Design review of a minibinder against a Planctomycetia PIN domain-containing protein

Target sequence: MNWSLIDPGVIRTWIICETGSRWLAAVRRFGPEMFPTDLIPKVASARQDEILATLNLSEPSIVLREVRRDSLAAHCDSLARSTASDPQTLQIIACHQLTLREQWCLTPFPVAAMIQHPEELPRLTHMIHLHFARWTQSID

Starting binder sequence: MEEEEIDKIVKKYSKEVKEVAKEYKKSGSIAALFKLLMKLPDKELFKLLDILKKEGLEEFIEKLESRL

Modelled complex:
């Protein structure tokens, strides 16, 4: 094992809020390749009401939220509170069978992307790089 | 024109707007706001969502409440 030759990287959190494990599995599969090479994703699940408590507000992070019709209002509440207290968190919405009107209702809140299927995750790579580049000032 | 459109919506849905403001002040919840938004025709929905996006949640709810 040549650990001394490997750049350990800086760990950054990616929180998954969903029913089931479909998005967690996808983020674990694609996440390492989507991060800048000097950052290592730490992927964790959280309930909707645990997201803020799980975040480390001293560093940038990503939250992916699976939004269903019956959880739409709760996620909008959480997003509004996140905007007020945590501008360093990238918010990604995984839409679960939302109508266009329901998707429109998410647009006033600070979401970076709305996606439908896990295979869309690699499309977000550039956005993730820009997000962490914006906040690299915290890495000396 | 934007102010006139907001007044029309608030007057038509005054009960819902009262509940939106009450719920938000009490708990910060926006479930009542979503019930109101779902009642609106598309054109009015888009207009309110645009205002909400531009002003933010707190200012938006205060704007609705001020028109009661």
């Amino acid at each position: 094992m040549n650990w001394s030759l490997i750049d350990p990287g800086v760990i950054r959190t990616w929180i998954i809020c969903e029913t089931g494990s479909r998005w967690l599995a996808a983020v674990r599969r694609f996440g390492p390749e989507m991060f800048p090479t000097d950052l290592i994703p730490k992927v964790a699940s959280a309930r909707q009401d645990e997201i803020l408590a799980t975040l480390n507000l001293s560093e940038p992070s990503i939250v992916l939220r699976e939004v269903r019709r019956d959880s739409l209002a709760a996620h909008c509440d959480s997003l509004a509170r996140s905007t007020a207290s945590d501008p360093q968190t990238l918010q990604i919405i995984a839409c679960h069978q939302l109508t266009l009107r329901e998707q429109w209702c998410l647009t006033p809140f600070p979401v970076a992307a709305m996606i439908q299927h896990p295979e869309e995750l690699p499309r977000l790579t550039h956005m993730i790089h820009l997000h962490f580049a914006r906040w690299t000032q915290s890495i000396d | 024109m934007e102010e006139e459109e907001i007044d029309k919506i608030v007057k038509k849905y005054s009960k819902e707007v009262k509940e939106v403001a009450k719920e938000y002040k009490k708990s910060g919840s926006i479930a009542a706001l979503f019930k109101l938004l779902m009642k609106l025709p598309d054109k009015e929905l888009f207009k309110l969502l645009d205002i909400l996006k531009k002003e933010g949640l707190e200012e938006f709810i205060e704007k609705l409440e001020s028109r009661l």

The target is a PIN domain-containing protein from Planctomycetia, possibly just one domain of it, and the binder is a helical miniprotein of 68 residues. Every structure and binding effect described here is a computed prediction, not a measurement.

The site is mostly helical. In the starting design, binder Ile30 rests against target Cys76, Asp77 and Phe109, while Phe34, in binder helix 2, covers target Leu72, Ala73, Cys76 and Cys105. Target Arg101 forms hydrogen bonds to the backbone of binder Leu37 and Leu40, and a salt bridge with Asp42. Binder helix 3 lays Asp42, Phe46, Leu49, Leu52 and Lys53 along a surface made of target Trp104, Cys105 and Pro108. Each trial mutates the current lead, which at first is the starting design.

Trial 1. There is reason to expect that L37D with L45K makes binding much weaker. Binder Leu37, in helix 2, bonds to target Arg101 through its backbone, and Leu45, in helix 3, grazes Arg101, Trp104 and Cys105. The variant cannot be placed reliably on the target, so its contacts are unknown. Putting charges in place of these leucines may disrupt the hydrophobic packing that supports this part of the binder. Neither mutation is kept.

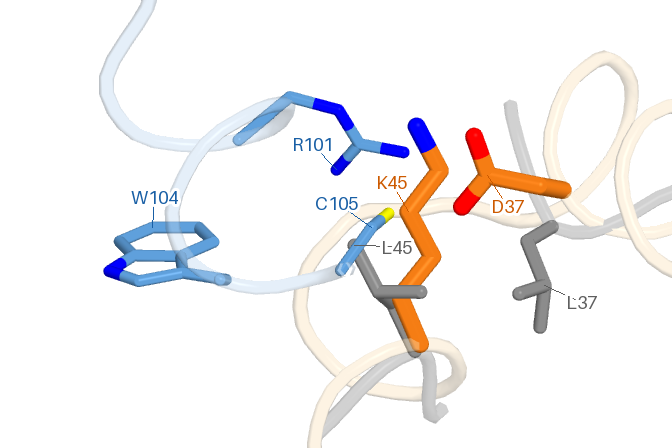
L45K and L37D, overlaid on the earlier design's pose near target Arg101, Trp104 and Cys105, with old side chains gray, new ones orange and target residues blue. These views use one predicted model apiece and draw its polar contacts as dashes; the text goes by what most predictions agree on, which may be fewer bonds.

Trial 2. Versus the current lead, the variant with I30H and F46Y is predicted to bind far worse. The binder's loop residue Ile30 meets target Cys76, Asp77 and Phe109, and Phe46 leans on target Trp104. Both replacements add polar groups, which are costly to bury without a hydrogen-bond partner. That could explain the loss, but no dependable complex emerges to check it against, and both are dropped.

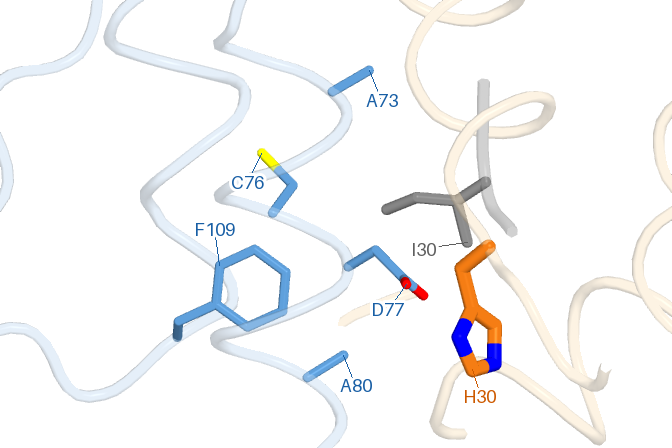
I30H with target Ala73, Cys76, Asp77, Ala80 and Phe109.

Trial 3. For this binder, A31L with F34L severely hinders predicted binding. Both sit in helix 2, where Ala31 just reaches target Ala73 and Phe34 covers the hydrophobic patch around it. The variant's position on the target is uncertain. Leucine might crowd position 31 or leave a gap at position 34, and this pair alone cannot tell the two apart. The starting design remains the current lead.

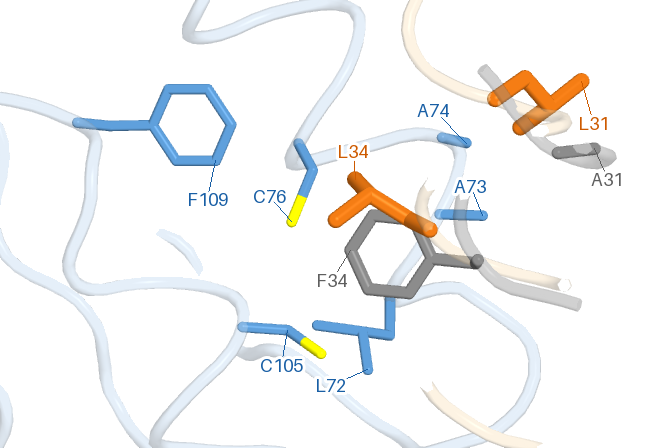
F34L and A31L with target Leu72, Ala73, Ala74, Cys76, Cys105 and Phe109.

Trial 4. With F34M and P41Q, predicted binding moves in neither direction. Binder Met34 keeps contact with target Ala73, Cys76 and Cys105 but gives up Leu72. In the binder's loop, Gln41 only skims target Arg101, as the proline does, and Asp42 loses its contact with target Trp104. The result suggests that position 34 can do without an aromatic ring. The pair is not carried forward.

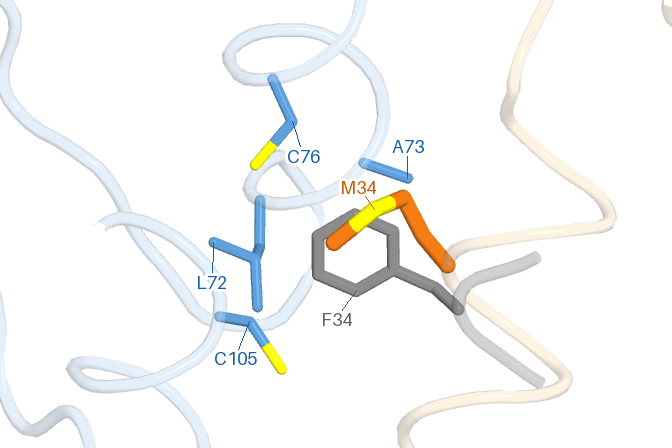
F34M with target Leu72, Ala73, Cys76 and Cys105.

Trial 5. The binder bearing F34L and L52I is predicted to outperform the current lead. Leu34 holds on to target Leu72, Ala73 and Cys105 while letting go of Cys76, and Ile52, in helix 3, sits against target Pro108 as the leucine does. Neither gains a partner, so the contacts do not explain the improvement, though a better fit of shape is possible. Since Leu34 is acceptable here, A31L becomes the likelier cause of the loss in trial 3. Both mutations enter the current lead.

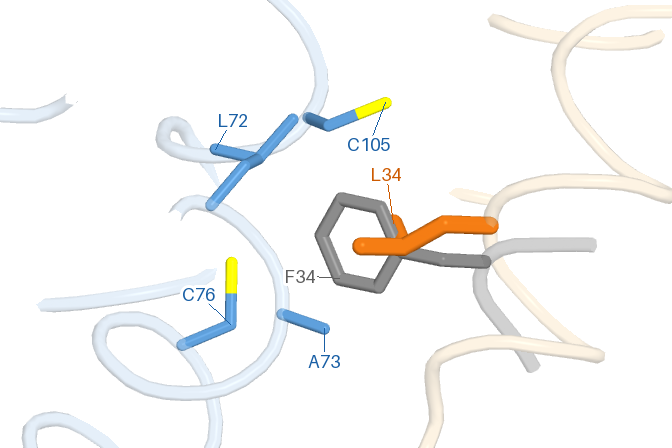
F34L with target Leu72, Ala73, Cys76 and Cys105.

Trial 6. What K39F and K53S do is sharply reduce predicted binding. Binder position 39, at the end of helix 2, stays at the fringe of target Arg101, and position 53 still meets target Pro108, so the contacts offer no clear cause. Serine may cover the proline less well than the long aliphatic stem of lysine, or phenylalanine may be poorly suited to the edge of the interface. Both lysines stay.

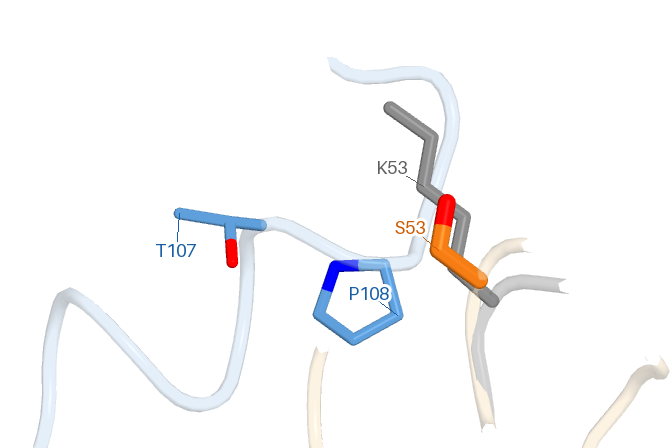
K53S with target Thr107 and Pro108.

Trial 7. L34F together with L49M can be expected to weaken binding greatly. In the current lead, Leu34 covers target Leu72, Ala73 and Cys105, and Leu49, in helix 3, lies against Trp104, Cys105 and Pro108. The variant yields no trustworthy binding arrangement. Because Phe34 forms a defined interface in the starting design, suspicion falls on the more flexible Met49, or on its combination with the restored ring. Both leucines are retained.

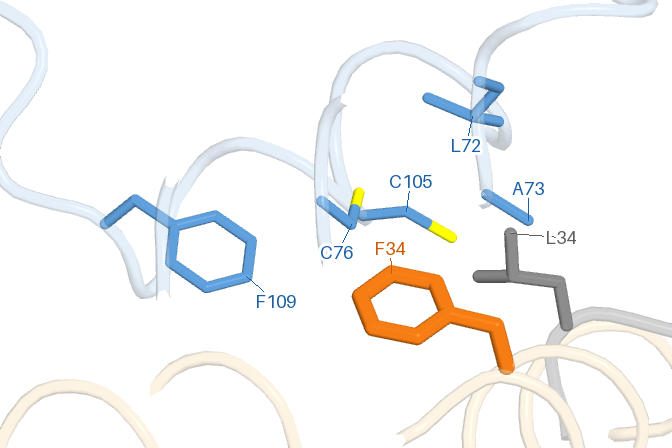
L34F with target Leu72, Ala73, Cys76, Cys105 and Phe109.

Trial 8. Compared with the current lead, a binder with E19K and L45F is modelled as binding better. Position 19, in helix 1, has no lasting contact with the target in either form. Leu45 by now rests on target Arg101 and Trp104, and Phe45 extends that contact to Cys105. Binder Met38 also gains contact with target Glu102, while Asp42 comes away from Trp104. The broad ring plausibly fills the space beside the arginine and tryptophan more fully, although a charge effect from Lys19 cannot be excluded. Both mutations are carried forward.

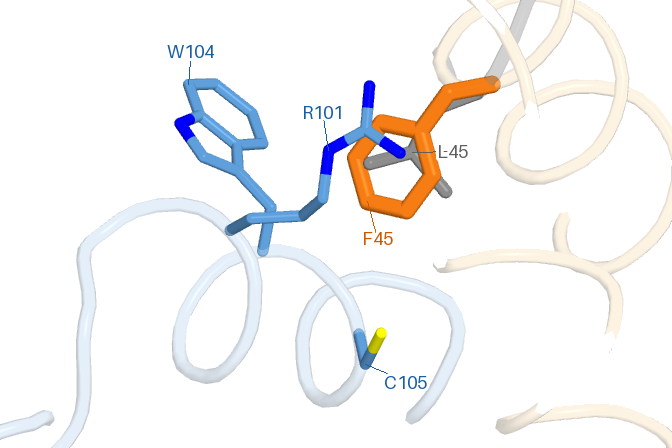
L45F with target Arg101, Trp104 and Cys105.

Trial 9. In this binder, I30A with L40M helps predicted binding. Both are loop positions. Ile30 lies against target Cys76 in the current lead, whereas Ala30 makes a backbone hydrogen bond to target Asp77. Met40 preserves the backbone bond to target Arg101, and binder Leu57, in helix 4, shifts from target Phe109 to Ala80. A smaller side chain at position 30 may let the main chain approach Asp77, but the contribution of Met40 cannot be separated out. This variant becomes the current lead.

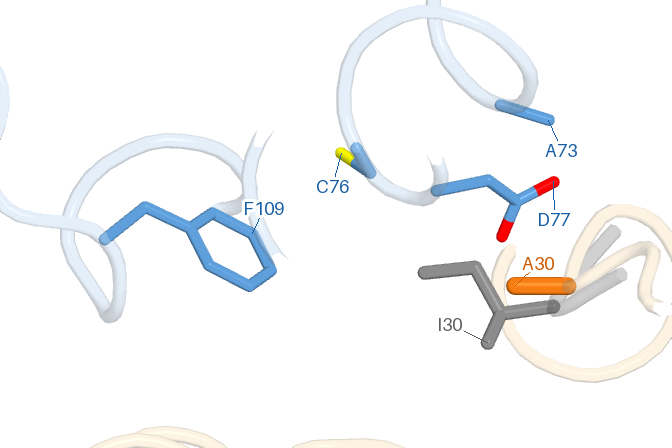
I30A with target Ala73, Cys76, Asp77 and Phe109.

Trial 10. For A31E with L37M, computed binding goes neither up nor down. Binder Glu31 settles against target Ala73, which the alanine hardly reaches, and Met37 maintains the backbone hydrogen bond to target Arg101. A main-chain bond can plausibly survive an exchange between similar hydrophobic side chains. The added contact at position 31 brings no evident benefit, and the current lead stands.

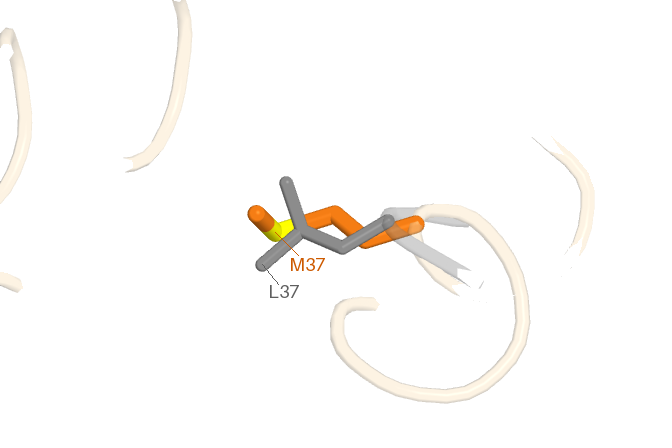
L37M, with no target residue near enough to be drawn.

Trial 11. The binder carrying I6V and A31E is expected to perform like the current lead. Position 6, in helix 1, makes no persistent contact with the target before or after, and Glu31 again lies against target Ala73. With a similar result alongside different partner mutations, glutamate appears tolerated at position 31 without being useful. Neither mutation is adopted.

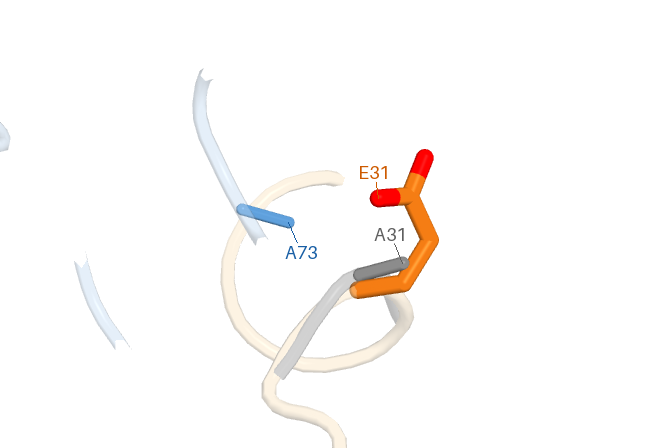
A31E with target Ala73.

Trial 12. The effect of L37M with L57I is a large drop in predicted binding. Binder Met37 still bonds to target Arg101 through its backbone, but position 57 leaves target Ala80 for Phe109. Since L37M is tolerated in trial 10, Ile57 is the likelier cause. Isoleucine branches next to the backbone and may change how helix 4 sits against the target. The pair is discarded.

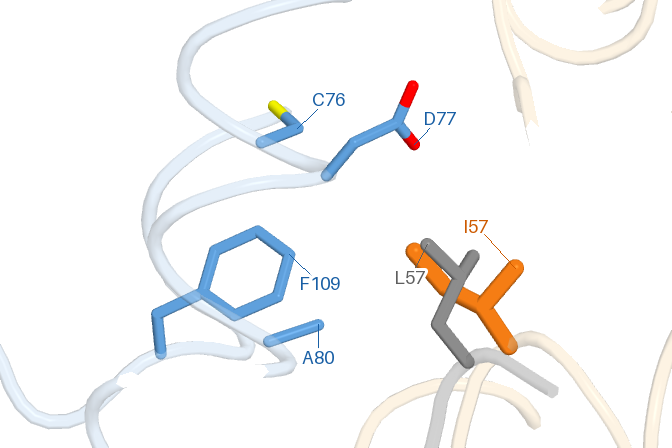
L57I with target Cys76, Asp77, Ala80 and Phe109.

Trial 13. There is reason to expect that G28P with K63R makes binding neither stronger nor weaker. The binder's loop residue Gly28 brushes target Asp77 and Arg81, and Pro28 brushes only Asp77. Position 63, in helix 4, keeps its positive charge and still has no regular partner on the target. The loop seems to accept a more rigid residue without profiting from it, and the current lead is unchanged.

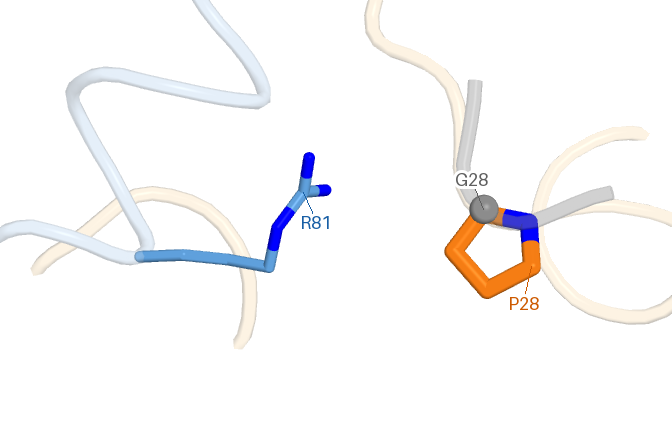
G28P with target Arg81.

Trial 14. Against the current lead, the variant with S29R and A31I is computed to bind much worse. Binder Ser29, in the loop, lightly touches target Asp77, as Ala31 does target Ala73. Arginine could in principle pair with the aspartate, but the modelled complex is too uncertain to show any contacts. Added bulk on either side of Ala30 may obstruct the loop's approach. Neither mutation is kept.

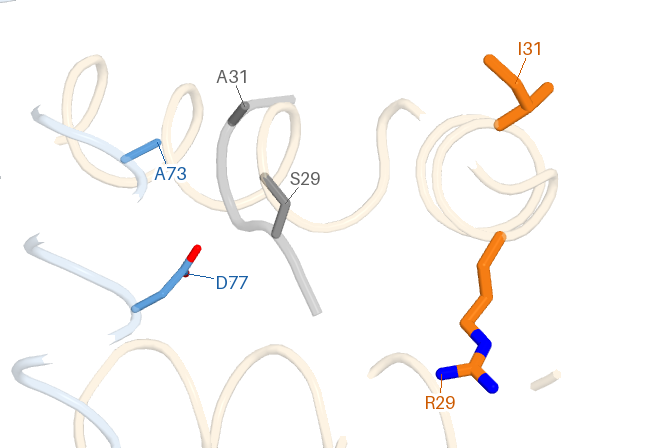
A31I and S29R, overlaid on the earlier design's pose near target Ala73 and Asp77.

Trial 15. For this binder, D7K with D50S is predicted to be binding-neutral. Neither position 7, in helix 1, nor position 50, in helix 3, engages the target consistently before or after mutation. Together they make the binder more positive, which suggests that charge at these positions matters little. The current lead keeps both aspartates.

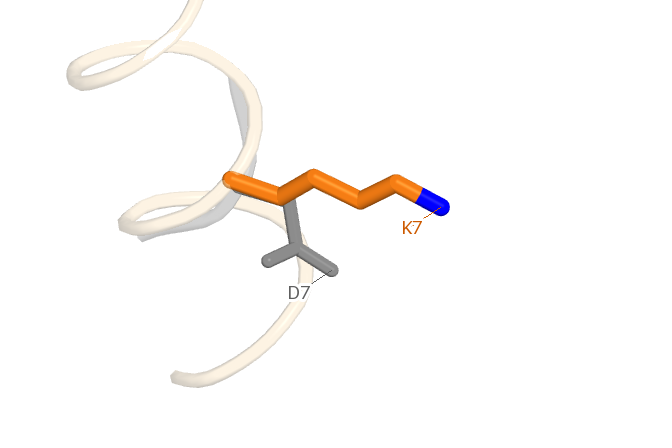
D7K, with no target residue near enough to be drawn.

Trial 16. With A31G and K53M, the direction of predicted binding is steeply downward. Binder Gly31 remains in marginal contact with target Ala73. Met53 keeps target Pro108 and adds Thr107, but binder Leu57 loses target Ala80. Glycine may loosen the start of helix 2, or losing the lysine may cost more than the new contact returns, which would also fit trial 6. Both mutations are set aside.

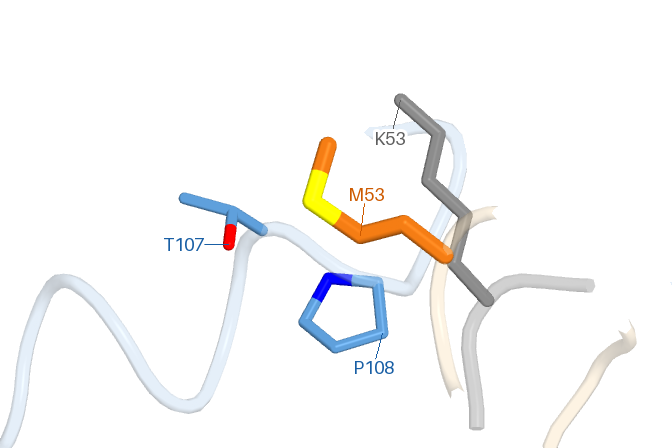
K53M with target Thr107 and Pro108.

Trial 17. The binder bearing A31V and M38H is predicted to underperform the current lead by a wide margin. Ala31 sits at the edge of target Ala73, while Met38, further along helix 2, bonds to target Arg101 through its backbone and lies against Arg101 and Glu102. No reliable placement is found for the variant. Histidine may be unable to reproduce the packing of flexible methionine, and valine is less favorable in a helix than alanine. Neither is carried forward.

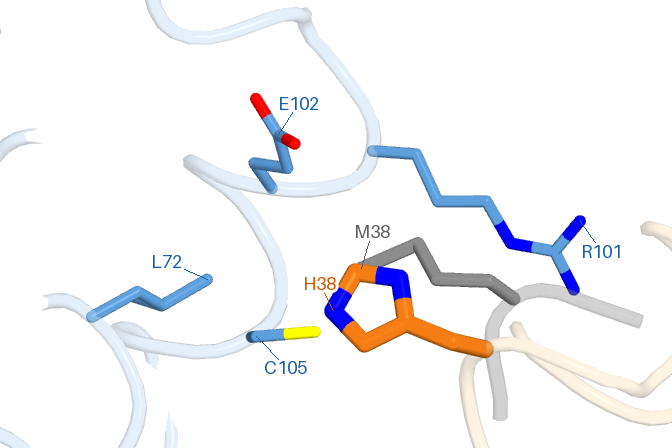
M38H with target Leu72, Arg101, Glu102 and Cys105.

The best design overall comes from trial 9. It carries E19K, I30A, F34L, L40M, L45F and L52I, has a confidently modelled interface, and is predicted to bind far better than the starting design.

Final binder sequence: MEEEEIDKIVKKYSKEVKKVAKEYKKSGSAAALLKLLMKMPDKEFFKLLDIIKKEGLEEFIEKLESRL

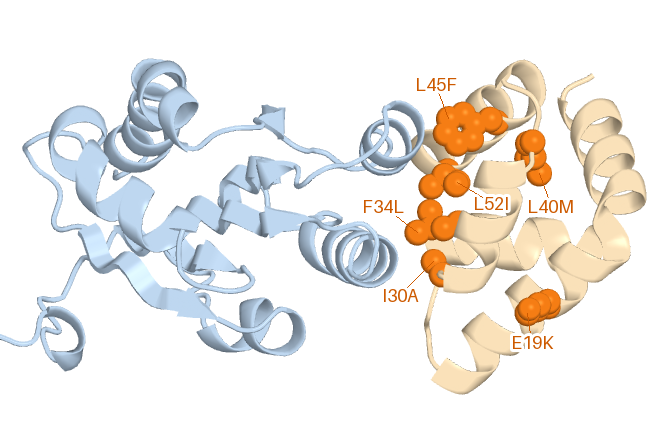
The whole final complex, with the target pale blue, the binder pale orange and the side chains that differ from the start as orange spheres.

The predictions favor a binder that combines polar anchors with closely fitted hydrophobic side chains. Target Arg101 is held by the backbone of binder Leu37, Met38 and Met40 and by a salt bridge from Asp42, while target Asp77 bonds to the backbone of a small residue, Ala30. The favored packing puts leucine at binder position 34 against target Leu72, Ala73 and Cys105, and phenylalanines at 45 and 46 against Trp104. Binder Leu49, Ile52 and the long side chain of Lys53 gather around target Pro108, and Leu57 rests on target Ala80. Because the mutations come in pairs, preferences at single positions remain inferences.

The predictions also favor avoiding charges at binder positions 37 and 45, more polar rings at 30, 38 and 46, methionine at 49, isoleucine at 57, and replacement of Lys53. Position 31 accepts alanine or glutamate, whereas every variant with glycine or a branched hydrophobic residue there is predicted to bind far worse. Even conservative exchanges accompany large predicted shifts at this site, so side-chain shape appears to deserve as much attention as hydrophobicity.